Nanobody substitutions against a Campylobacter cyclophilin-like protein

The target is a cyclophilin-like fold protein, or possibly one domain of it, from an uncultured Campylobacter species.

Target sequence: MIIAQLNEEKFNITLENNKASAEFLTQLPLELSFSDYVHKEKIAHLEKPLSIKHTNGYAPKIGDFFYYSPWGNIGIFYEKQSPASGLVYLGKVDKKLVEKLKNTNSDFKLKIYELK

Starting nanobody, numbered sequentially like the target: QVQLQESGGGLVQAGGSLRLSCAASGRTSSIKATGWFRKAPGKEREFVAAINLSEDYAYYADSVKGRFAFSRDNAKNTVYLQMNSLKPEDTAVYYCVATKSLGGYFHAPEDWDYWGQGTQVTVSS

The two are predicted to dock like this:
Amino acid sequence: MIIAQLNEEKFNITLENNKASAEFLTQLPLELSFSDYVHKEKIAHLEKPLSIKHTNGYAPKIGDFFYYSPWGNIGIFYEKQSPASGLVYLGKVDKKLVEKLKNTNSDFKLKIYELK
Amino acid sequence: QVQLQESGGGLVQAGGSLRLSCAASGRTSSIKATGWFRKAPGKEREFVAAINLSEDYAYYADSVKGRFAFSRDNAKNTVYLQMNSLKPEDTAVYYCVATKSLGGYFHAPEDWDYWGQGTQVTVSS
Repeated sequence: MIIAQLNEEKFNITLENNKASAEFLTQLPLELSFSDYVHKEKIAHLEKPLSIKHTNGYAPKIGDFFYYSPWGNIGIFYEKQSPASGLVYLGKVDKKLVEKLKNTNSDFKLKIYELK
Repeated sequence: QVQLQESGGGLVQAGGSLRLSCAASGRTSSIKATGWFRKAPGKEREFVAAINLSEDYAYYADSVKGRFAFSRDNAKNTVYLQMNSLKPEDTAVYYCVATKSLGGYFHAPEDWDYWGQGTQVTVSS
């Protein structure tokens, strides 16, 4: 089970069963600094890029946990966003986290770790 | 800061080739990605190609995949766009772009910090 911790609050992340998510899992625990992108996403740079490079992308949904392979960014969609080549679906975050992020107006850190 | 200078545009017949160059000067060590956009009359700026400078391969718009090839010469702070099998639809002003920040998306013109002046490519039938 994957936890995203914002200060003292803990939220679940459910990882998809795919190669990119498995690679991300091997890097845990992580502490990442997130910033806002265009009032739709919270993104952080992943220093150790995942191996996936070329993708046709997909149409994101609110609550998706994603990787953007061209830039090595990881993120969470909290509003509707257009599809983009290079997007990689990693899983979903708890909808309570989505609501929290909608109301977060400054940069923040998430501690992401596996329980067990 | 960073200046970008394109060259190599011109008039070419359909099926022909051109090679665009973009020389970067100024504080180029801060650049993390470079690429190309184009603007045709009556259309919005369109992503063509880009590279994350920490990597060895480029990303392309679907409309140019297989026909255009991006390359770079780090010693000269120069990137190139080899354009083959040109079509009238490729007619546009081509802009070299660069960014210091890897936020957002390579297709989004707003996410690129520096823009060249553009070079005209005209493909006649």

All structures and binding effects here are computed estimates, and none has been tested by experiment.

Problem: The starting nanobody is the first working design. In its CDR3, Gly103 grazes the target's Ile43, Trp71 and Asn73, while Tyr105 lies against target Tyr37, Glu41, Tyr68, Ala84 and Leu87 and hydrogen-bonds to Glu41. What does Gly103Asp/Tyr105His do?

Solution: The mutant comes out far behind in the prediction, with no reliable placement on the target. Histidine may be too short to replace tyrosine in this largely hydrophobic pocket, although the added negative charge could also be responsible.

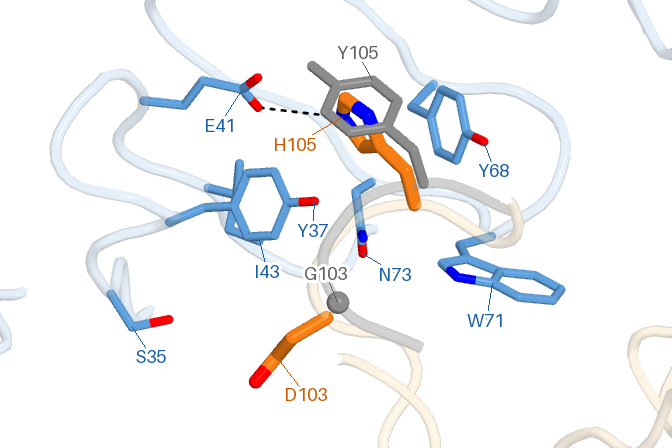
Gly103Asp/Tyr105His near target Tyr37, Glu41 and Trp71, with old side chains gray, new ones orange and target residues blue. Each close-up shows one of several predicted models, with close polar atoms joined by dashes; the discussion ignores those that don't recur across predictions.

Problem: In CDR3, Leu102 rests on the target's Trp71, and its backbone hydrogen-bonds to target Asn73. How does Leu102Ser/Tyr105Gly fare, with Tyr105 and its pocket contacts changing too?

Solution: It ranks far worse, and the modeled complex is uncertain. Both substitutions strip away nonpolar surface, which probably leaves Trp71 less covered and the pocket empty.

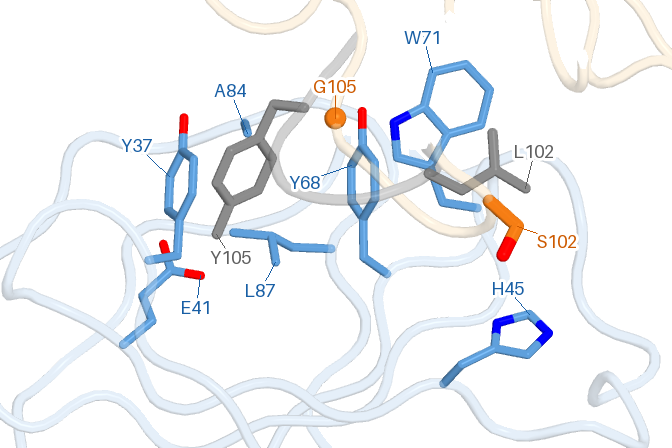
Leu102Ser/Tyr105Gly overlaid on the working design's pose, near target Tyr37, Tyr68 and Trp71.

Problem: Tyr59 in CDR2 leans on the target's His54 and Pro70. What happens in Tyr59Pro/Tyr105Lys, which also replaces the tyrosine bonded to target Glu41?

Solution: This mutant ranks worse. Lys105 forms a salt bridge with Glu41 and lies along target Tyr37 and Tyr68, but lacks the packing against Ala84 and Leu87. Pro59 only brushes Pro70. The binder's Tyr57 gains contacts with the target's Pro70 and Lys53 backbone, and its Phe106 with Tyr68, yet these apparently cannot make up for two lost rings.

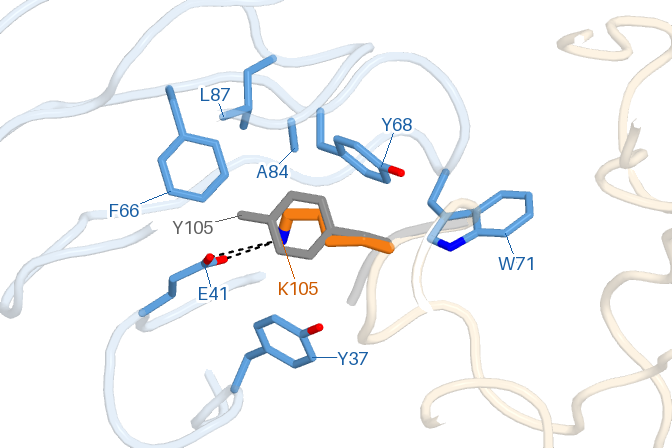
Tyr105Lys among target Tyr37, Glu41, Tyr68, Ala84 and Leu87.

Problem: Tyr59Asp/Gly103Ala changes the tyrosine on target His54 and Pro70, along with the glycine near target Trp71. Where does it rank?

Solution: It falls far behind, and no dependable binding arrangement emerges. A short, charged aspartate is a poor match for a proline ring, which may explain the result, though the alanine is not tested separately.

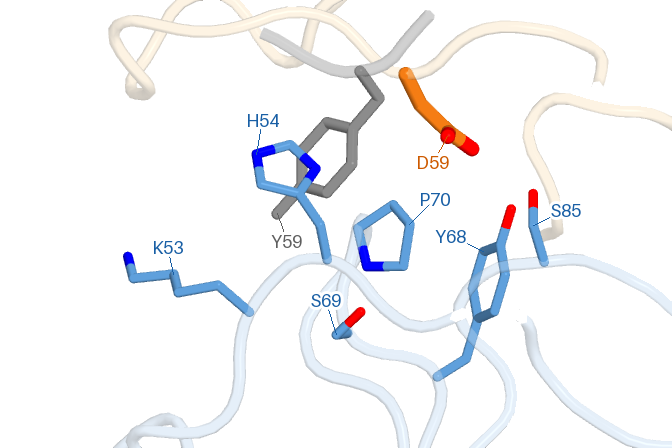
Tyr59Asp beside target Lys53, His54 and Pro70.

Problem: Gly104 in CDR3 sits lightly against the target's Tyr37, Ile43, Tyr68, Trp71 and Asn73. What follows from Tyr59Ile/Gly104Asn, which also changes the side chain on target His54 and Pro70?

Solution: The prediction puts it far behind and cannot settle on a complex. Asparagine may crowd the target residues surrounding the glycine, and branched isoleucine may fit less well than a flat ring.

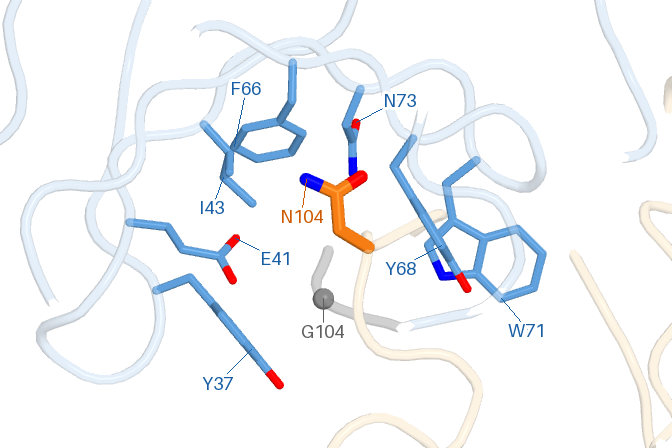
Tyr59Ile/Gly104Asn overlaid on the working design's pose, showing position 104 near target Ile43, Tyr68 and Trp71.

Problem: Ala33 in CDR1 touches the target's Trp71. How does Ala33Leu/Tyr59Phe compare, given that it also removes the hydroxyl from the ring on target His54 and Pro70?

Solution: It ranks far worse, with its position on the target unresolved. Leucine may be too bulky beside Trp71, where several binder residues already gather, but the missing hydroxyl could matter too.

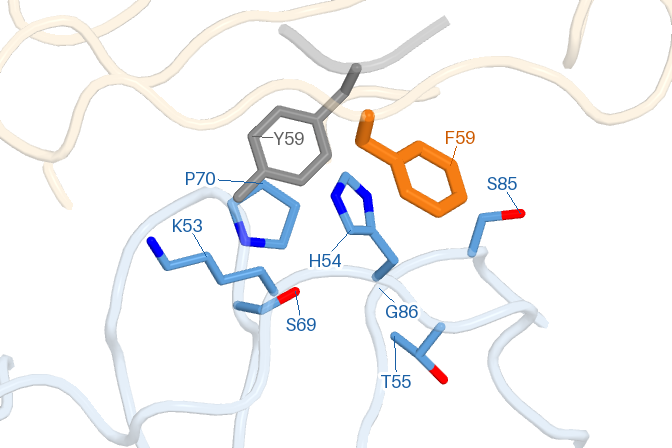
Tyr59Phe next to target Lys53, His54 and Pro70.

Problem: Tyr57 in CDR2 lies against the target's Lys53. What is the effect of Tyr57Phe/Gly103Tyr/Tyr105Thr, which also alters the glycine near target Trp71 and the pocket tyrosine?

Solution: The mutant lands far behind and yields no trustworthy complex. Threonine is probably too small to span the pocket from Glu41 to Leu87, although the three substitutions cannot be judged separately.

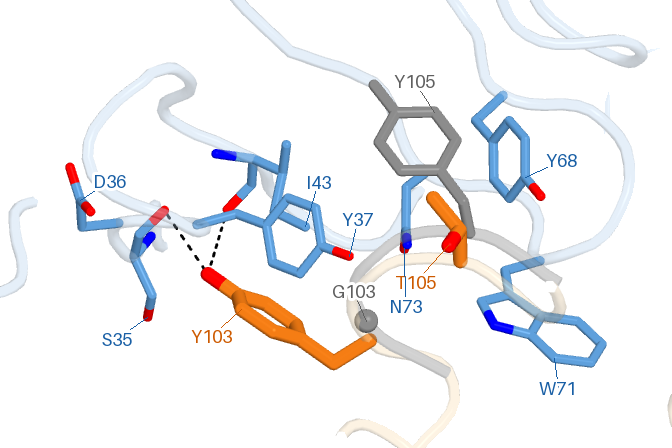
Gly103Tyr/Tyr105Thr near target Tyr37, Ile43, Tyr68 and Trp71.

Problem: Tyr105Trp alone puts a larger aromatic group where tyrosine meets target Tyr37, Glu41, Tyr68, Ala84 and Leu87. How does the design respond?

Solution: It ranks far worse, and the model no longer places it with confidence. Being aromatic is evidently not enough. The pocket seems to suit tyrosine's particular shape, with a hydroxyl at the tip for Glu41.

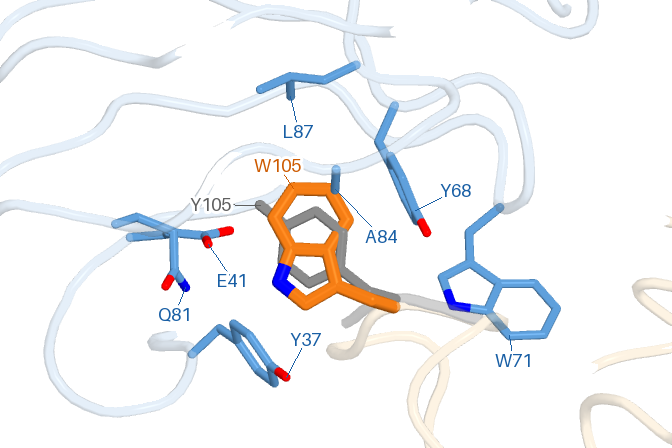
Tyr105Trp among target Tyr37, Glu41, Tyr68 and Leu87.

Problem: Asn52 in CDR2 hydrogen-bonds to the backbone of target Pro70 and sits against target Trp71. What does Asn52Tyr do?

Solution: This single substitution comes out far behind, leaving the predicted binding mode in doubt. Tyrosine probably cannot reproduce the short amide's hydrogen bond, and its ring may crowd the target loop.

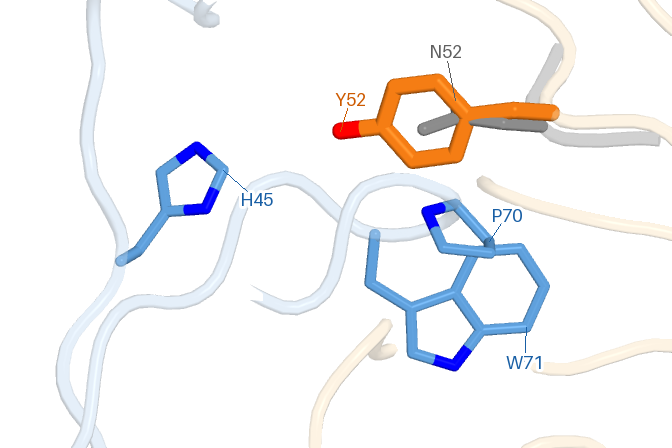
Asn52Tyr overlaid on the working design's pose, near target His45, Pro70 and Trp71.

Problem: Tyr57Thr exchanges the ring lying on target Lys53 for a small polar side chain. How does it fare?

Solution: It comes out ahead in the prediction and becomes the working design. Thr57 makes only slight contact with target Lys53 and His54, but its neighbors gain hydrogen bonds: the backbone of binder Ala58 to His54, and binder Tyr59 to the Lys53 backbone. The benefit plausibly comes from this stretch of CDR2 settling against the target.

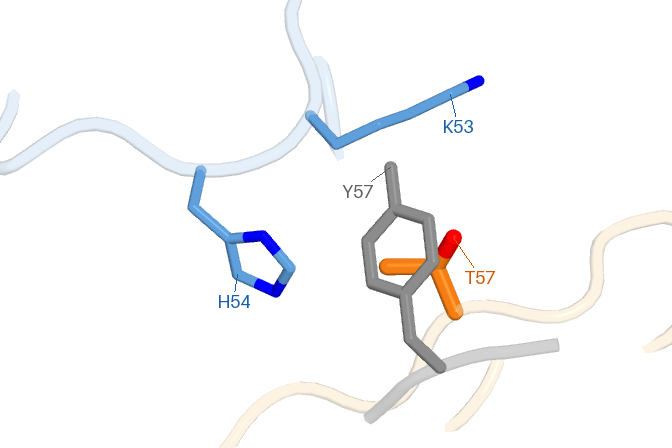
Tyr57Thr beside target Lys53 and His54.

Problem: Phe106 in CDR3 covers the target's Pro70 and Trp71, with a backbone hydrogen bond to target Tyr68. What about Ala33Asp/Phe106Ile, which also changes the alanine touching Trp71?

Solution: It ranks far worse than the working design, without a credible modeled complex. A charge beside the tryptophan and the loss of a flat ring could each disrupt this nonpolar cluster.

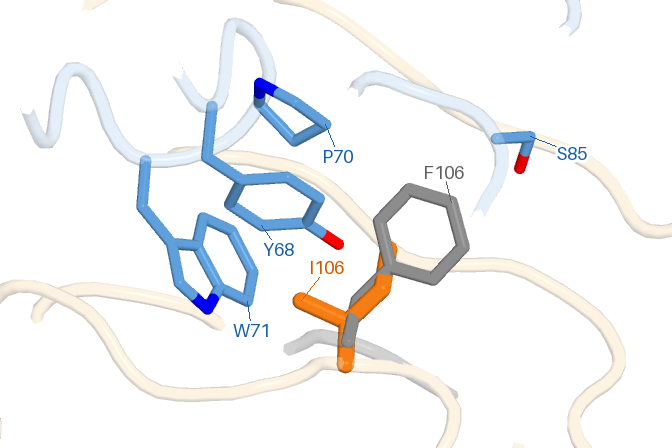
Ala33Asp/Phe106Ile overlaid on the working design's pose, showing position 106 near target Tyr68, Pro70 and Trp71.

Problem: In CDR2, Ile51 just reaches target Trp71, Thr57 grazes target Lys53 and His54, and Tyr59 contacts His54 and Pro70 while bonding to the Lys53 backbone. How does Ile51Tyr/Thr57Asp/Tyr59Leu rank?

Solution: It comes out far behind. Tyr51 has no consistent target contact, Asp57 stays marginal, and Leu59 keeps the packing but loses the hydrogen bond. The salt bridge from binder Glu55 to Lys53 and the bond from binder Ala58 to His54 also vanish. These polar losses likely outweigh a new contact between binder Phe106 and target Tyr68.

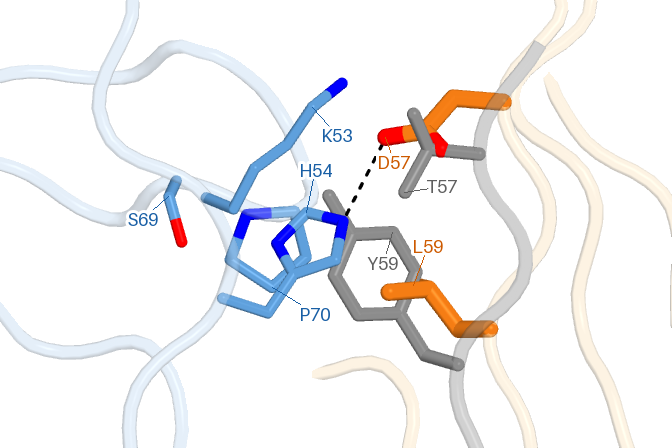
Thr57Asp/Tyr59Leu near target Lys53, His54 and Pro70.

Problem: Ala58 bonds through its backbone to target His54, and Leu102 through its backbone to target Asn73 while resting on Trp71. What comes of Ala58Ser/Leu102Thr?

Solution: The mutant ranks far worse, and its placement is unreliable. Both backbone bonds remain possible in principle, so suspicion falls on the smaller, more polar side chain at 102. That fits the earlier serine mutant, though neither isolates the position.

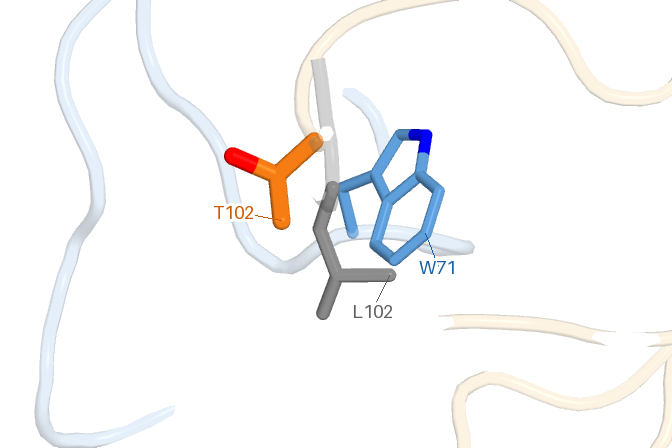
Leu102Thr beside target Trp71.

Problem: Glu55 in CDR2 forms a salt bridge with target Lys53, and Gly103 lightly contacts target Ile43, Trp71 and Asn73. What does Glu55Trp/Gly103His do?

Solution: It ranks better, and both substitutions enter the working design. Trp55 spreads across the target's Pro49, Lys53 and Trp71, while His103 meets target Tyr37. The added ring contacts seem to outweigh the lost salt bridge, though neither substitution can claim the gain alone. Position 103 can evidently hold a side chain, so its earlier mutants may have suffered from the particular residue or from the accompanying substitutions.

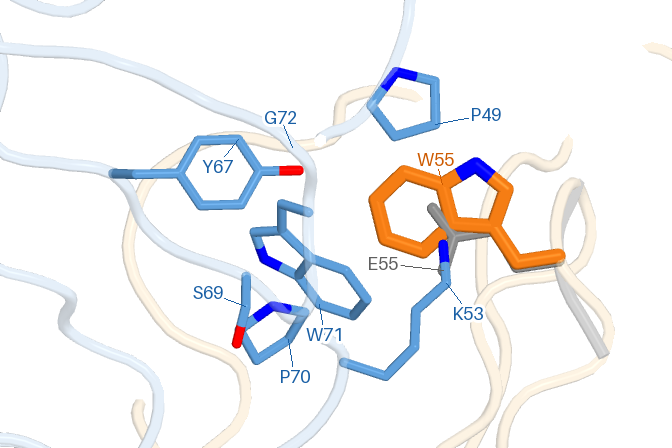
Glu55Trp against target Pro49, Lys53 and Trp71.

Problem: Thr57 grazes target Lys53 and His54, Phe106 covers target Pro70 and Trp71 and bonds to Tyr68, and Ala108 in CDR3 skims target Tyr37. How does Thr57Tyr/Phe106Tyr/Ala108Val compare?

Solution: It comes out ahead, and all three substitutions are kept. The restored Tyr57 lies against both Lys53 and His54, Tyr106 preserves the phenylalanine's contacts, and Val108 still only skims Tyr37. Fuller packing at 57 may help now that Trp55 is nearby, but the contacts do not establish which substitution matters.

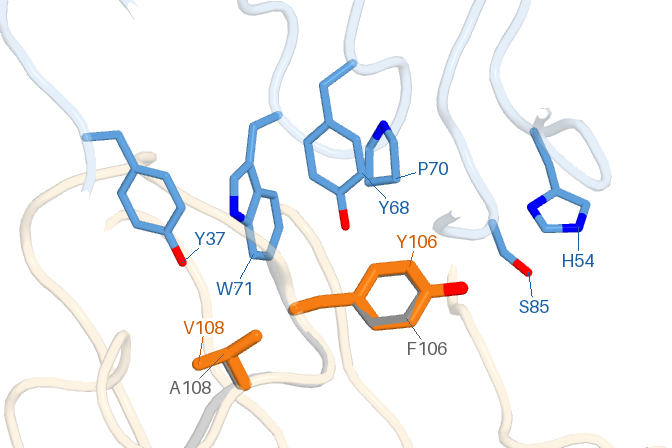
Phe106Tyr/Ala108Val near target Tyr37, Tyr68, Pro70 and Trp71.

The best design overall is this last mutant, which differs from the start by Glu55Trp/Gly103His/Phe106Tyr/Ala108Val. It ranks far better than the starting nanobody, and its interface is predicted with confidence.

Final sequence: QVQLQESGGGLVQAGGSLRLSCAASGRTSSIKATGWFRKAPGKEREFVAAINLSWDYAYYADSVKGRFAFSRDNAKNTVYLQMNSLKPEDTAVYYCVATKSLHGYYHVPEDWDYWGQGTQVTVSS

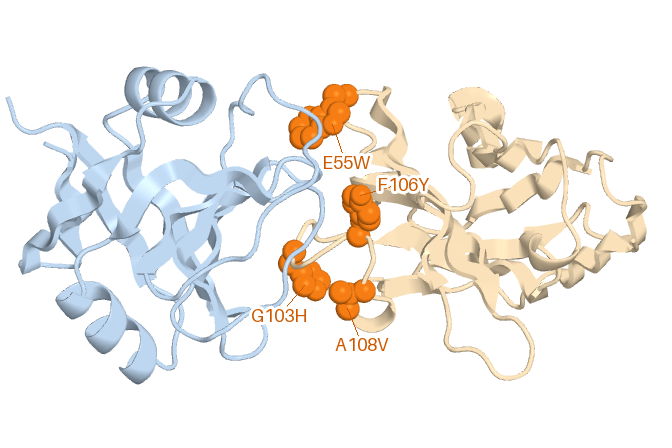
The whole final complex, with the target pale blue, the binder pale orange and side chains that differ from the start as orange spheres.

The predictions favor a binder that surrounds the target's Pro70 and Trp71. That means small Ala33, hydrogen-bonding Asn52, hydrophobic Leu102, an aromatic ring at 106 and the unchanged Trp112. They also favor tyrosine at binder position 105, filling the pocket beside target Tyr68 and bonding to Glu41. The binder's His103 and Asp111 engage target Tyr37, and backbone hydrogen bonds from binder positions 102, 103 and 106 hold CDR3 to the target.

Along the target's Pro49, Lys53 and His54, the preferred binder offers Trp55 for broad packing and Tyr59 for a ring and a hydrogen bond. Position 57 accepts threonine or tyrosine, apparently depending on the rest of the design. The clearest things to avoid are tyrosine at 52 and tryptophan at 105. On the less direct evidence of combined mutants, the predictions also discourage other replacements of Tyr105 or Tyr59, bulk or charge at 33, small polar residues at 102, asparagine in place of Gly104 and loss of the ring at 106.